# Shaping a nanobody against a SnoaL-like protein

A leucine sits on one of the target's helices, with an alanine-rich stretch of helix nearby. What would you lay against such a surface? The target is a SnoaL-like domain-containing protein from Actinomycetes, and the binder is a 120-residue nanobody.

Target: MTTPLGQVQAFYTAARSADAVGLAKLLHPGFEAHTAPGMPCGAGGAFHGPDEALGRIWGAVYQEFETVPYPETWQETSDGTFVVTGHYRGTARSTGRAYEAEFVHLWRVADDKLSWLHQYTDTTRWNEALTPIERV

Starting nanobody: QVQLVESGGGMVQPGGSLRLSCAASGFTVNDYWMSWVRRAPGKGPEWVSYIFAGSDIPIYADSVKGRFTISRDNAKNTLYLQMNSLKPEDTALYYCARFGWDGGDFNIYWGQGTQVTVSS

Folding the sequences together gives this model.
């Protein structure tokens, strides 16, 4: 028997292993995503449906970053929203710069699938990683 | 009816090049998440490259980045994989795949595969 929390946990398992197909199978056909507007790679804003979210968030970000979201804390609100906090850790491929960005992910689950994501993250860390180090 | 027909495989020496084609029918290639996946002898499937619906932003596995290029020709409804600087470890059966949600279910449609053999 799957649980709503179990489905949220499965997202992080799939992300850690770069399992794009496994991640896709977790998404509700009506999936909606909202990411921090300052995300690079065109990955900030609102995305409608699982195809758009996978391509515009996952695809765009993974092309530029080798990175993993590491969950650290887990909470559920009274209205059934899961709150996951943690850090992204990885490297920007174009610069070779390592980075770490704090996140908060808000999740909702419908029909045993992830139906809604709202991401908050320290977009300064993301954008700094894409910037070559300037000599002083 | 969804059909994917791969072609362009063959034998090539290390350092050589091949271009794989995937002719699609029954759907519009640009409307779906398309991928090249390979299966080497004794190994499970390994994704090689993705190109997402409505996007020209390709994604590559680290093992092929810089050597392989995925593209599509919407006028011919065809997906391509240009493979340069081929290595013996690229020897595999290469599949074209369509990913998407049909009727609320996530589905994968596969072609028959085309064999690529890089022999030293």
């Amino acid at each position: 028997m799957t649980t709503p929390l179990g489905q949220v946990q499965a997202f992080y398992t799939a992300a850690r292993s770069a399992d794009a197909v496994g991640l896709a199978k977790l998404l509700h056909p009506g999936f909606e995503a909202h990411t921090a507007p300052g995300m690079p790679c065109g990955a900030g804003g609102a995305f409608h449906g699982p195809d758009e979210a996978l391509g515009r968030i996952w695809g765009a970000v993974y092309q530029e970053f080798e990175t993993v979201p590491y969950p650290e804390t887990w909470q559920e609100t009274s209205d059934g929203t899961f709150v996951v906090t943690g850090h992204y850790r990885g490297t920007a491929r174009s610069t070779g710069r390592a980075y770490e960005a704090e996140f908060v992910h808000l999740w909702r689950v419908a029909d045993d699938k992830l139906s809604w994501l709202h991401q908050y993250t320290d977009t300064t860390r993301w954008n700094e990683a894409l910037t070559p180090i300037e000599r002083v | 009816q969804v059909q994917l027909v791969e072609s362009g495989g063959g034998m090539v020496q290390p350092g050589g090049s091949l271009r794989l084609s995937c002719a699609a029918s029954g759907f519009t290639v640009n409307d779906y998440w398309m991928s090249w996946v390979r299966r080497a002898p004794g190994k499970g499937p390994e994704w090689v490259s993705y190109i997402f619906a409505g996007s020209d932003i390709p994604i590559y596995a680290d093992s092929v980045k810089g050597r392989f290029t995925i593209s599509r020709d919407n006028a011919k409804n065809t997906l391509y994989l240009q493979m340069n600087s081929l290595k013996p470890e690229d020897t595999a059966l290469y599949y074209c795949a369509r990913f998407g949600w049909d009727g609320g279910d996530f589905n994968i449609y596969w072609g028959q595969g085309t064999q690529v053999t890089v022999s030293s």

Numbering is sequential along each chain. Every structure and binding outcome here comes from computation rather than experiment.

That leucine is target L54, and the binder meets it with W33 (CDR1), F52 (CDR2) and W101 (CDR3). Each candidate is compared with the working design, the best so far, and only improvements are carried forward.

## 1. S55T

Binder S55, in CDR2, grazes target R56. Suppose I claim that S55T makes a better binder. Agree or disagree?

Prediction: Agree, it binds better, and we keep it.

T55 rests against R56, plausibly through its added methyl group. Binder I57 gains target Q63, while binder I59 leaves target G59.

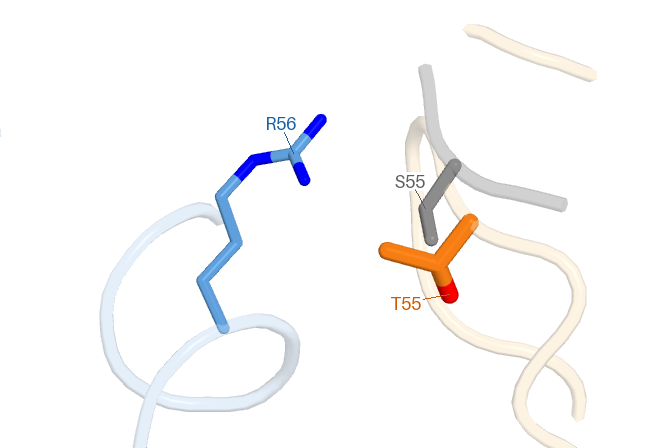
S55T beside target R56, with the old side chain gray, the new one orange and the target blue. Each close-up shows one of several predicted models, with close polar atoms joined by dashes; some don't hold up in repeat predictions, and the text doesn't count them.

## 2. I59T

Binder I59, in CDR2, leans on target Y62. After I59T, how well does the nanobody bind?

Prediction: Probably far less well.

T59 cannot be placed reliably. Perhaps this spot needs isoleucine's larger nonpolar surface.

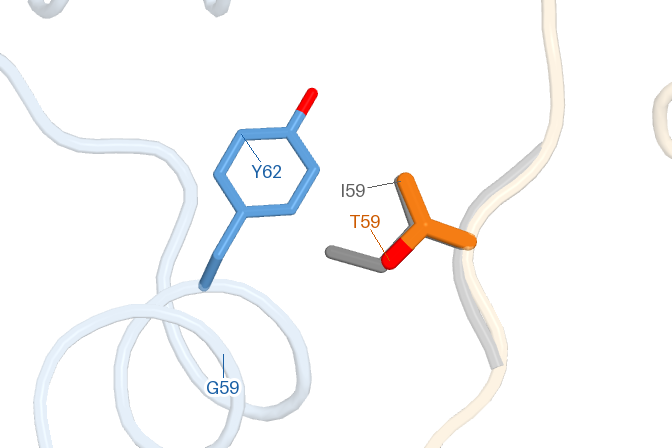
I59T laid onto the earlier pose, near target G59 and Y62.

## 3. Y50L

Binder Y50, in CDR2, covers target A20. What is the binding outcome of Y50L?

Prediction: A large reduction.

The new contacts are uncertain. Leucine is hydrophobic too, so tyrosine's shape or reach may be what matters.

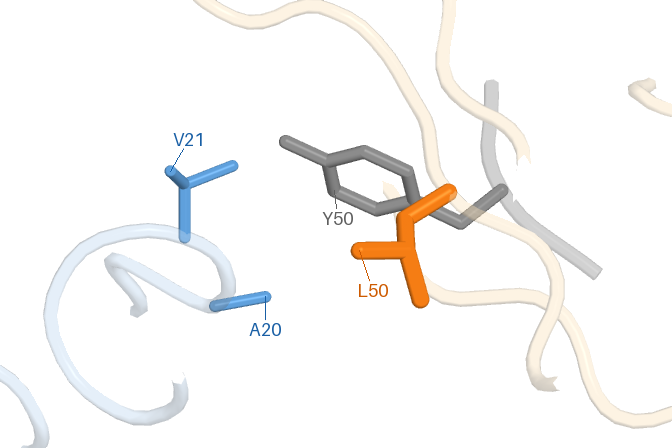
Y50L near target A20 and V21.

## 4. P58A

Binder P58, in CDR2, only brushes target Q63. Would you say P58A makes a better or a worse binder?

Prediction: A far better binder, and our new working design.

The A58 backbone hydrogen-bonds to Q63. Proline lacks an amide hydrogen and restricts the backbone, so replacing it may permit this bond. Binder I59 takes over binder I57's contact with Q63 and regains target G59, and binder F106 reaches target V21.

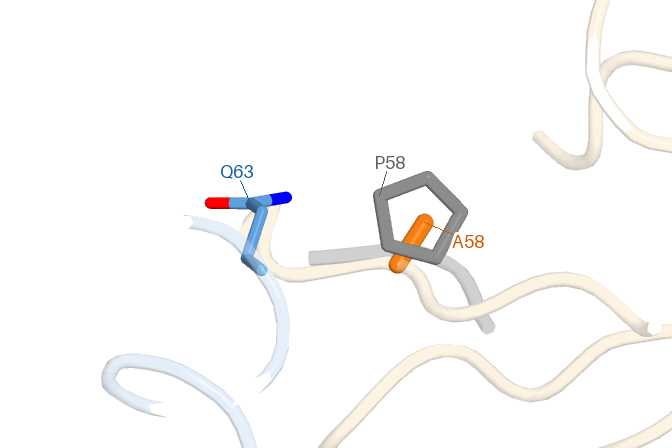
P58A beside target Q63.

## 5. F106L

Binder F106, in CDR3, lies across target V21, A24 and K25. Would F106L cost the nanobody its grip?

Prediction: No, its grip stays about the same, and F106 remains.

L106 holds A24 and K25 but misses V21. A new salt bridge from binder D105 to target K113 may compensate.

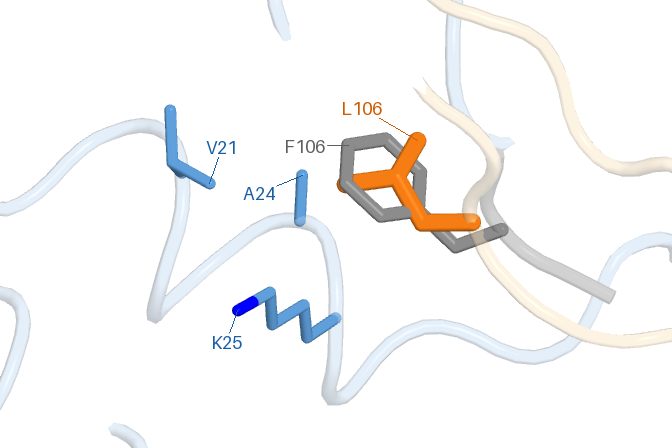
F106L against target V21, A24 and K25.

## 6. T55E

Binder T55 touches positively charged target R56. The claim is that T55E improves binding. Do you agree?

Prediction: Disagree; it binds worse.

E55 touches R56 without forming a salt bridge. Binder A53 loses target D51, and binder G54 loses its backbone hydrogen bond to R56, suggesting that the longer side chain disturbs the loop.

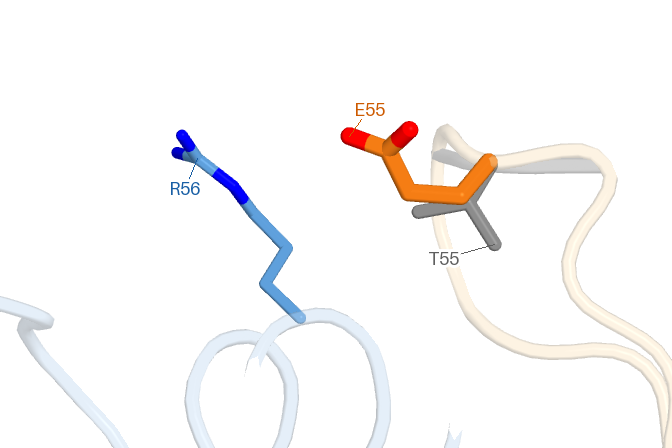
T55E beside target R56.

## 7. F106K

Return to binder F106, over target V21, A24 and K25. How well does the nanobody bind after F106K?

Prediction: Probably much less well.

No dependable arrangement emerges. Lysine would bring positive charge onto a nonpolar patch beside K25, a likely mismatch.

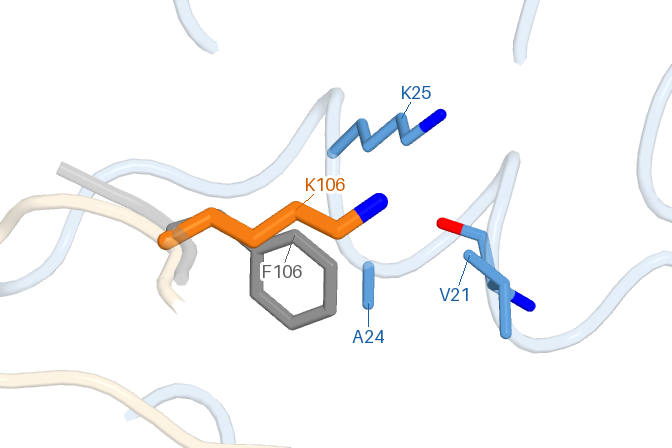
F106K laid onto the earlier pose, near target V21, A24 and K25.

## 8. I57T and W101Y

Binder I57, in CDR2, touches target G59 and A60. Binder W101 spans target A24, P29, P50, D51 and L54 and hydrogen-bonds to the L27 backbone. What do I57T and W101Y together do to binding?

Prediction: A large reduction.

T57 keeps both partners. Y101 hydrogen-bonds to the A24 and L27 backbones but packs against only P29 and P50. Binder A53, G54 and F106 also lose contacts, and binder D62 approaches like-charged target E66. The smaller ring may underfill the site, though neither swap is tested alone.

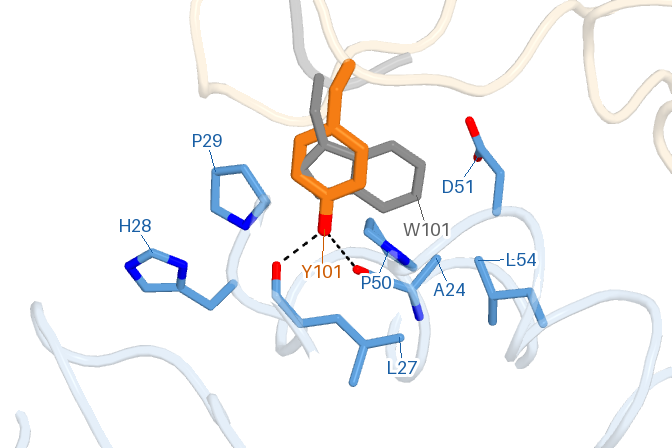
W101Y among target A24, L27, P29, P50, D51 and L54.

## 9. F52T and F106D

Binder F52 covers target L54, G55 and G59, while binder F106 covers target V21, A24 and K25. Do F52T and F106D make a better or a worse binder?

Prediction: A far worse binder.

Neither new residue has a trustworthy position. Replacing two hydrophobic rings with polar groups probably sacrifices packing, but we cannot apportion the loss.

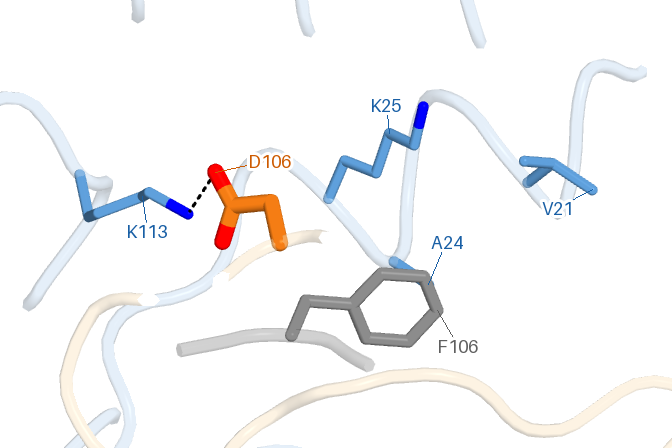
F106D near target V21, A24, K25 and K113.

## 10. G54A and G104N

Binder G54, in CDR2, hydrogen-bonds through its backbone to target R56, and binder G104, in CDR3, skims target P29. Would G54A with G104N loosen the grip?

Prediction: No, it stays comparable, and neither swap is kept.

A54 hardly reaches R56. N104 rests on P29 and makes a backbone hydrogen bond to target K113. Binder W101 loses target D51 and L54, and binder F106 loses target V21. Gains and losses may cancel.

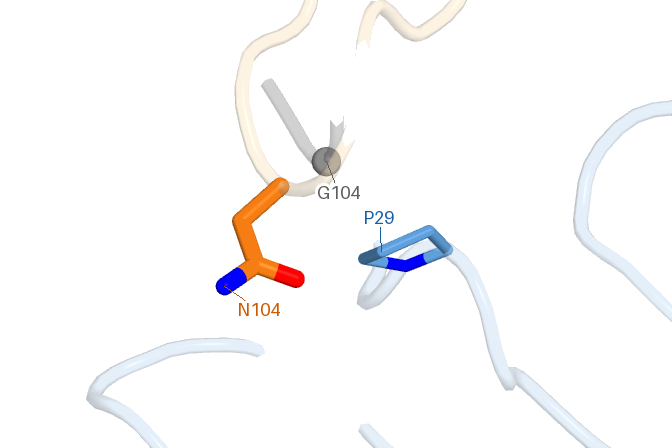
G104N beside target P29.

## 11. F52Q and G104F

Binder F52 lies on target L54, G55 and G59, and binder G104 scarcely meets target P29. I claim that F52Q with G104F binds better. Agree or disagree?

Prediction: Disagree; it binds far worse.

The modelled complex is too uncertain to read. Lost packing at 52, crowding at 104, or both could be responsible.

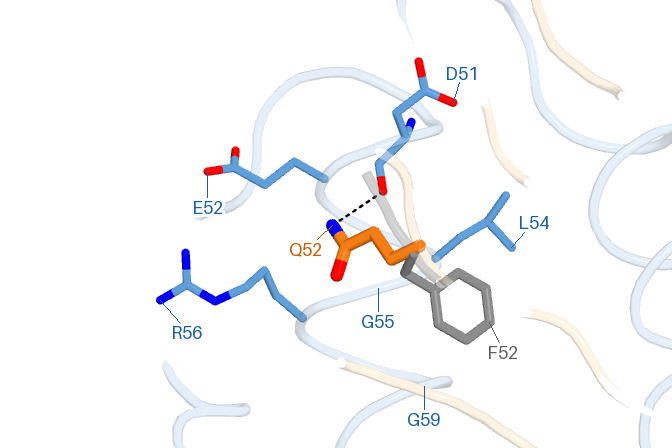
F52Q near target L54, G55 and G59.

## 12. G54N and N107D

Binder G54 has its backbone hydrogen bond to target R56, while binder N107, in CDR3, has no lasting target contact. After G54N and N107D, how well does the nanobody bind?

Prediction: Probably better, so both swaps enter the working design.

Neither new residue steadily touches the target, and the hydrogen bond is gone. The contacts do not explain the gain, and neither swap can take sole credit.

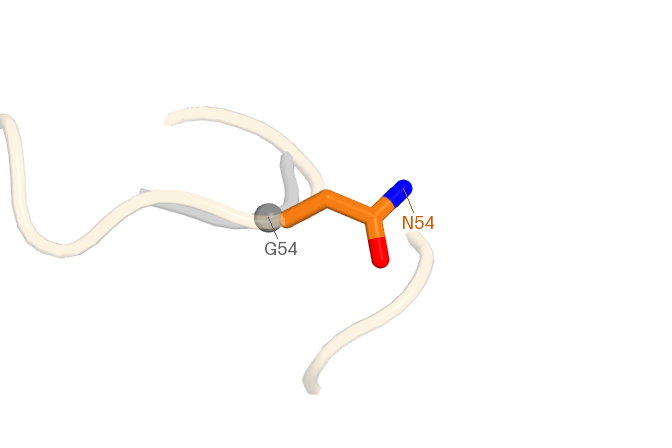
G54N, with no target residue close enough to draw.

## 13. W33Y

Binder W33 bridges target A20, V21, A24 and L54. What does W33Y do to binding?

Prediction: A large reduction.

Y33 keeps L54 and hydrogen-bonds to the A20 backbone, but gives up the other packing. One polar bond apparently cannot replace tryptophan's broad face.

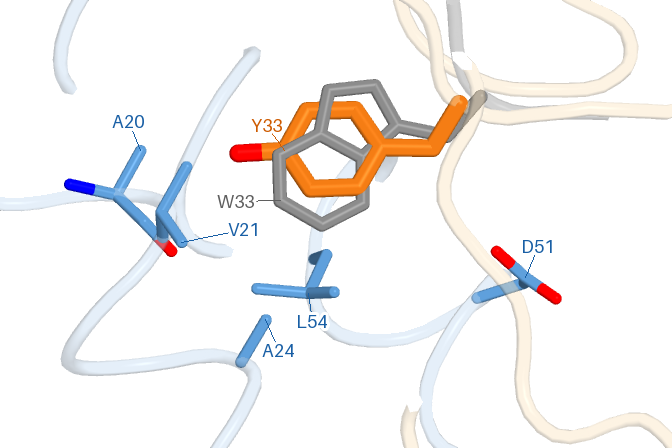
W33Y among target A20, V21, A24, D51 and L54.

## 14. F106L

Binder F106 still covers target V21, A24 and K25. With binder N54 and D107 now present, would you judge F106L better or worse?

Prediction: Neither; binding stays comparable, and F106 remains.

Again L106 keeps A24 and K25, and binder D105 pairs with target K113. The position seems to tolerate a smaller hydrophobic side chain.

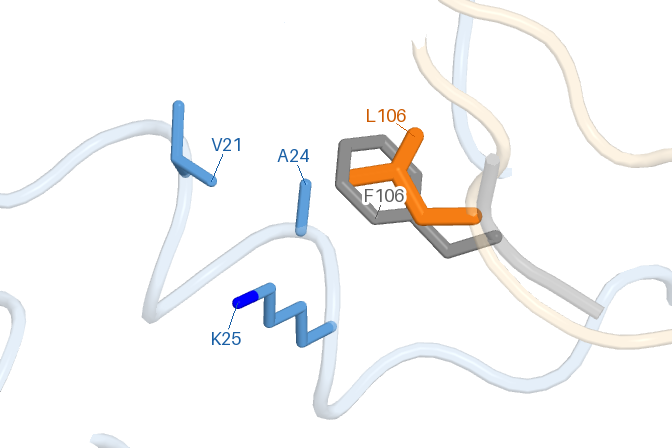
F106L beside target V21, A24 and K25.

## 15. F52G

Binder F52 sits over target L54, G55 and G59. If F52G were made, would the nanobody lose grip?

Prediction: Yes, its grip would loosen greatly.

G52 has no stable contact. Binder W33 leaves target A20, V21 and A24 for G55 and a hydrogen bond to D51, while binder F99 picks up target A24. The phenyl ring probably both covers the helix and braces W33.

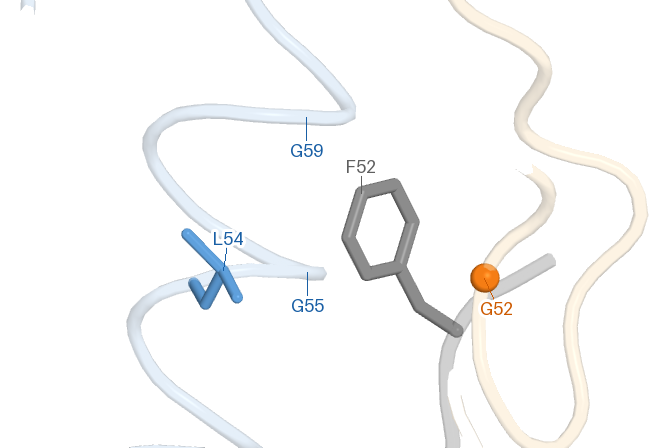
F52G near target L54, G55 and G59.

## 16. I57Y

Binder I57 rests on target G59 and A60. The claim is that I57Y makes a better binder. Do you agree?

Prediction: Disagree; it binds far worse.

Y57 keeps both partners and adds target Q63, but binder A53 loses target D51. The bulky ring may displace CDR2, though the contacts hardly explain so large a drop.

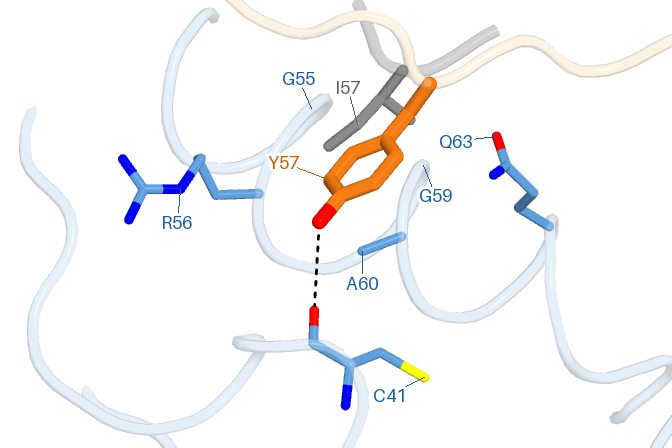
I57Y near target G59, A60 and Q63.

## What does this target want?

The best design carries S55T, P58A, G54N and N107D. Its interface is confidently modelled, and it is predicted to bind far better than the start.

Final nanobody: QVQLVESGGGMVQPGGSLRLSCAASGFTVNDYWMSWVRRAPGKGPEWVSYIFANTDIAIYADSVKGRFTISRDNAKNTLYLQMNSLKPEDTALYYCARFGWDGGDFDIYWGQGTQVTVSS

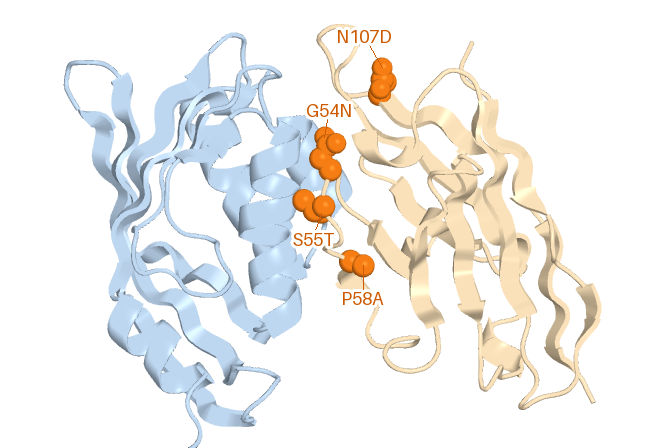
The final complex, with the target pale blue, the binder pale orange and side chains that differ from the start as orange spheres.

The predictions favor broad aromatic faces against the target's helices: binder W33, F52 and W101 around target L54, and binder Y50 over target A20. Every candidate that shrinks one of these fares far worse, although W101 is changed only in a pair. Binder position 106 suits phenylalanine or leucine, and charge there is best avoided.

Along CDR2, they favor threonine at 55 against target R56, alanine at 58 with its backbone bonded to target Q63, and isoleucines at 57 and 59 around target G59. They disfavor glutamate at 55, tyrosine at 57, proline at 58 and threonine at 59. Binder N54 and D107 are favored as a pair, for reasons the interface does not reveal.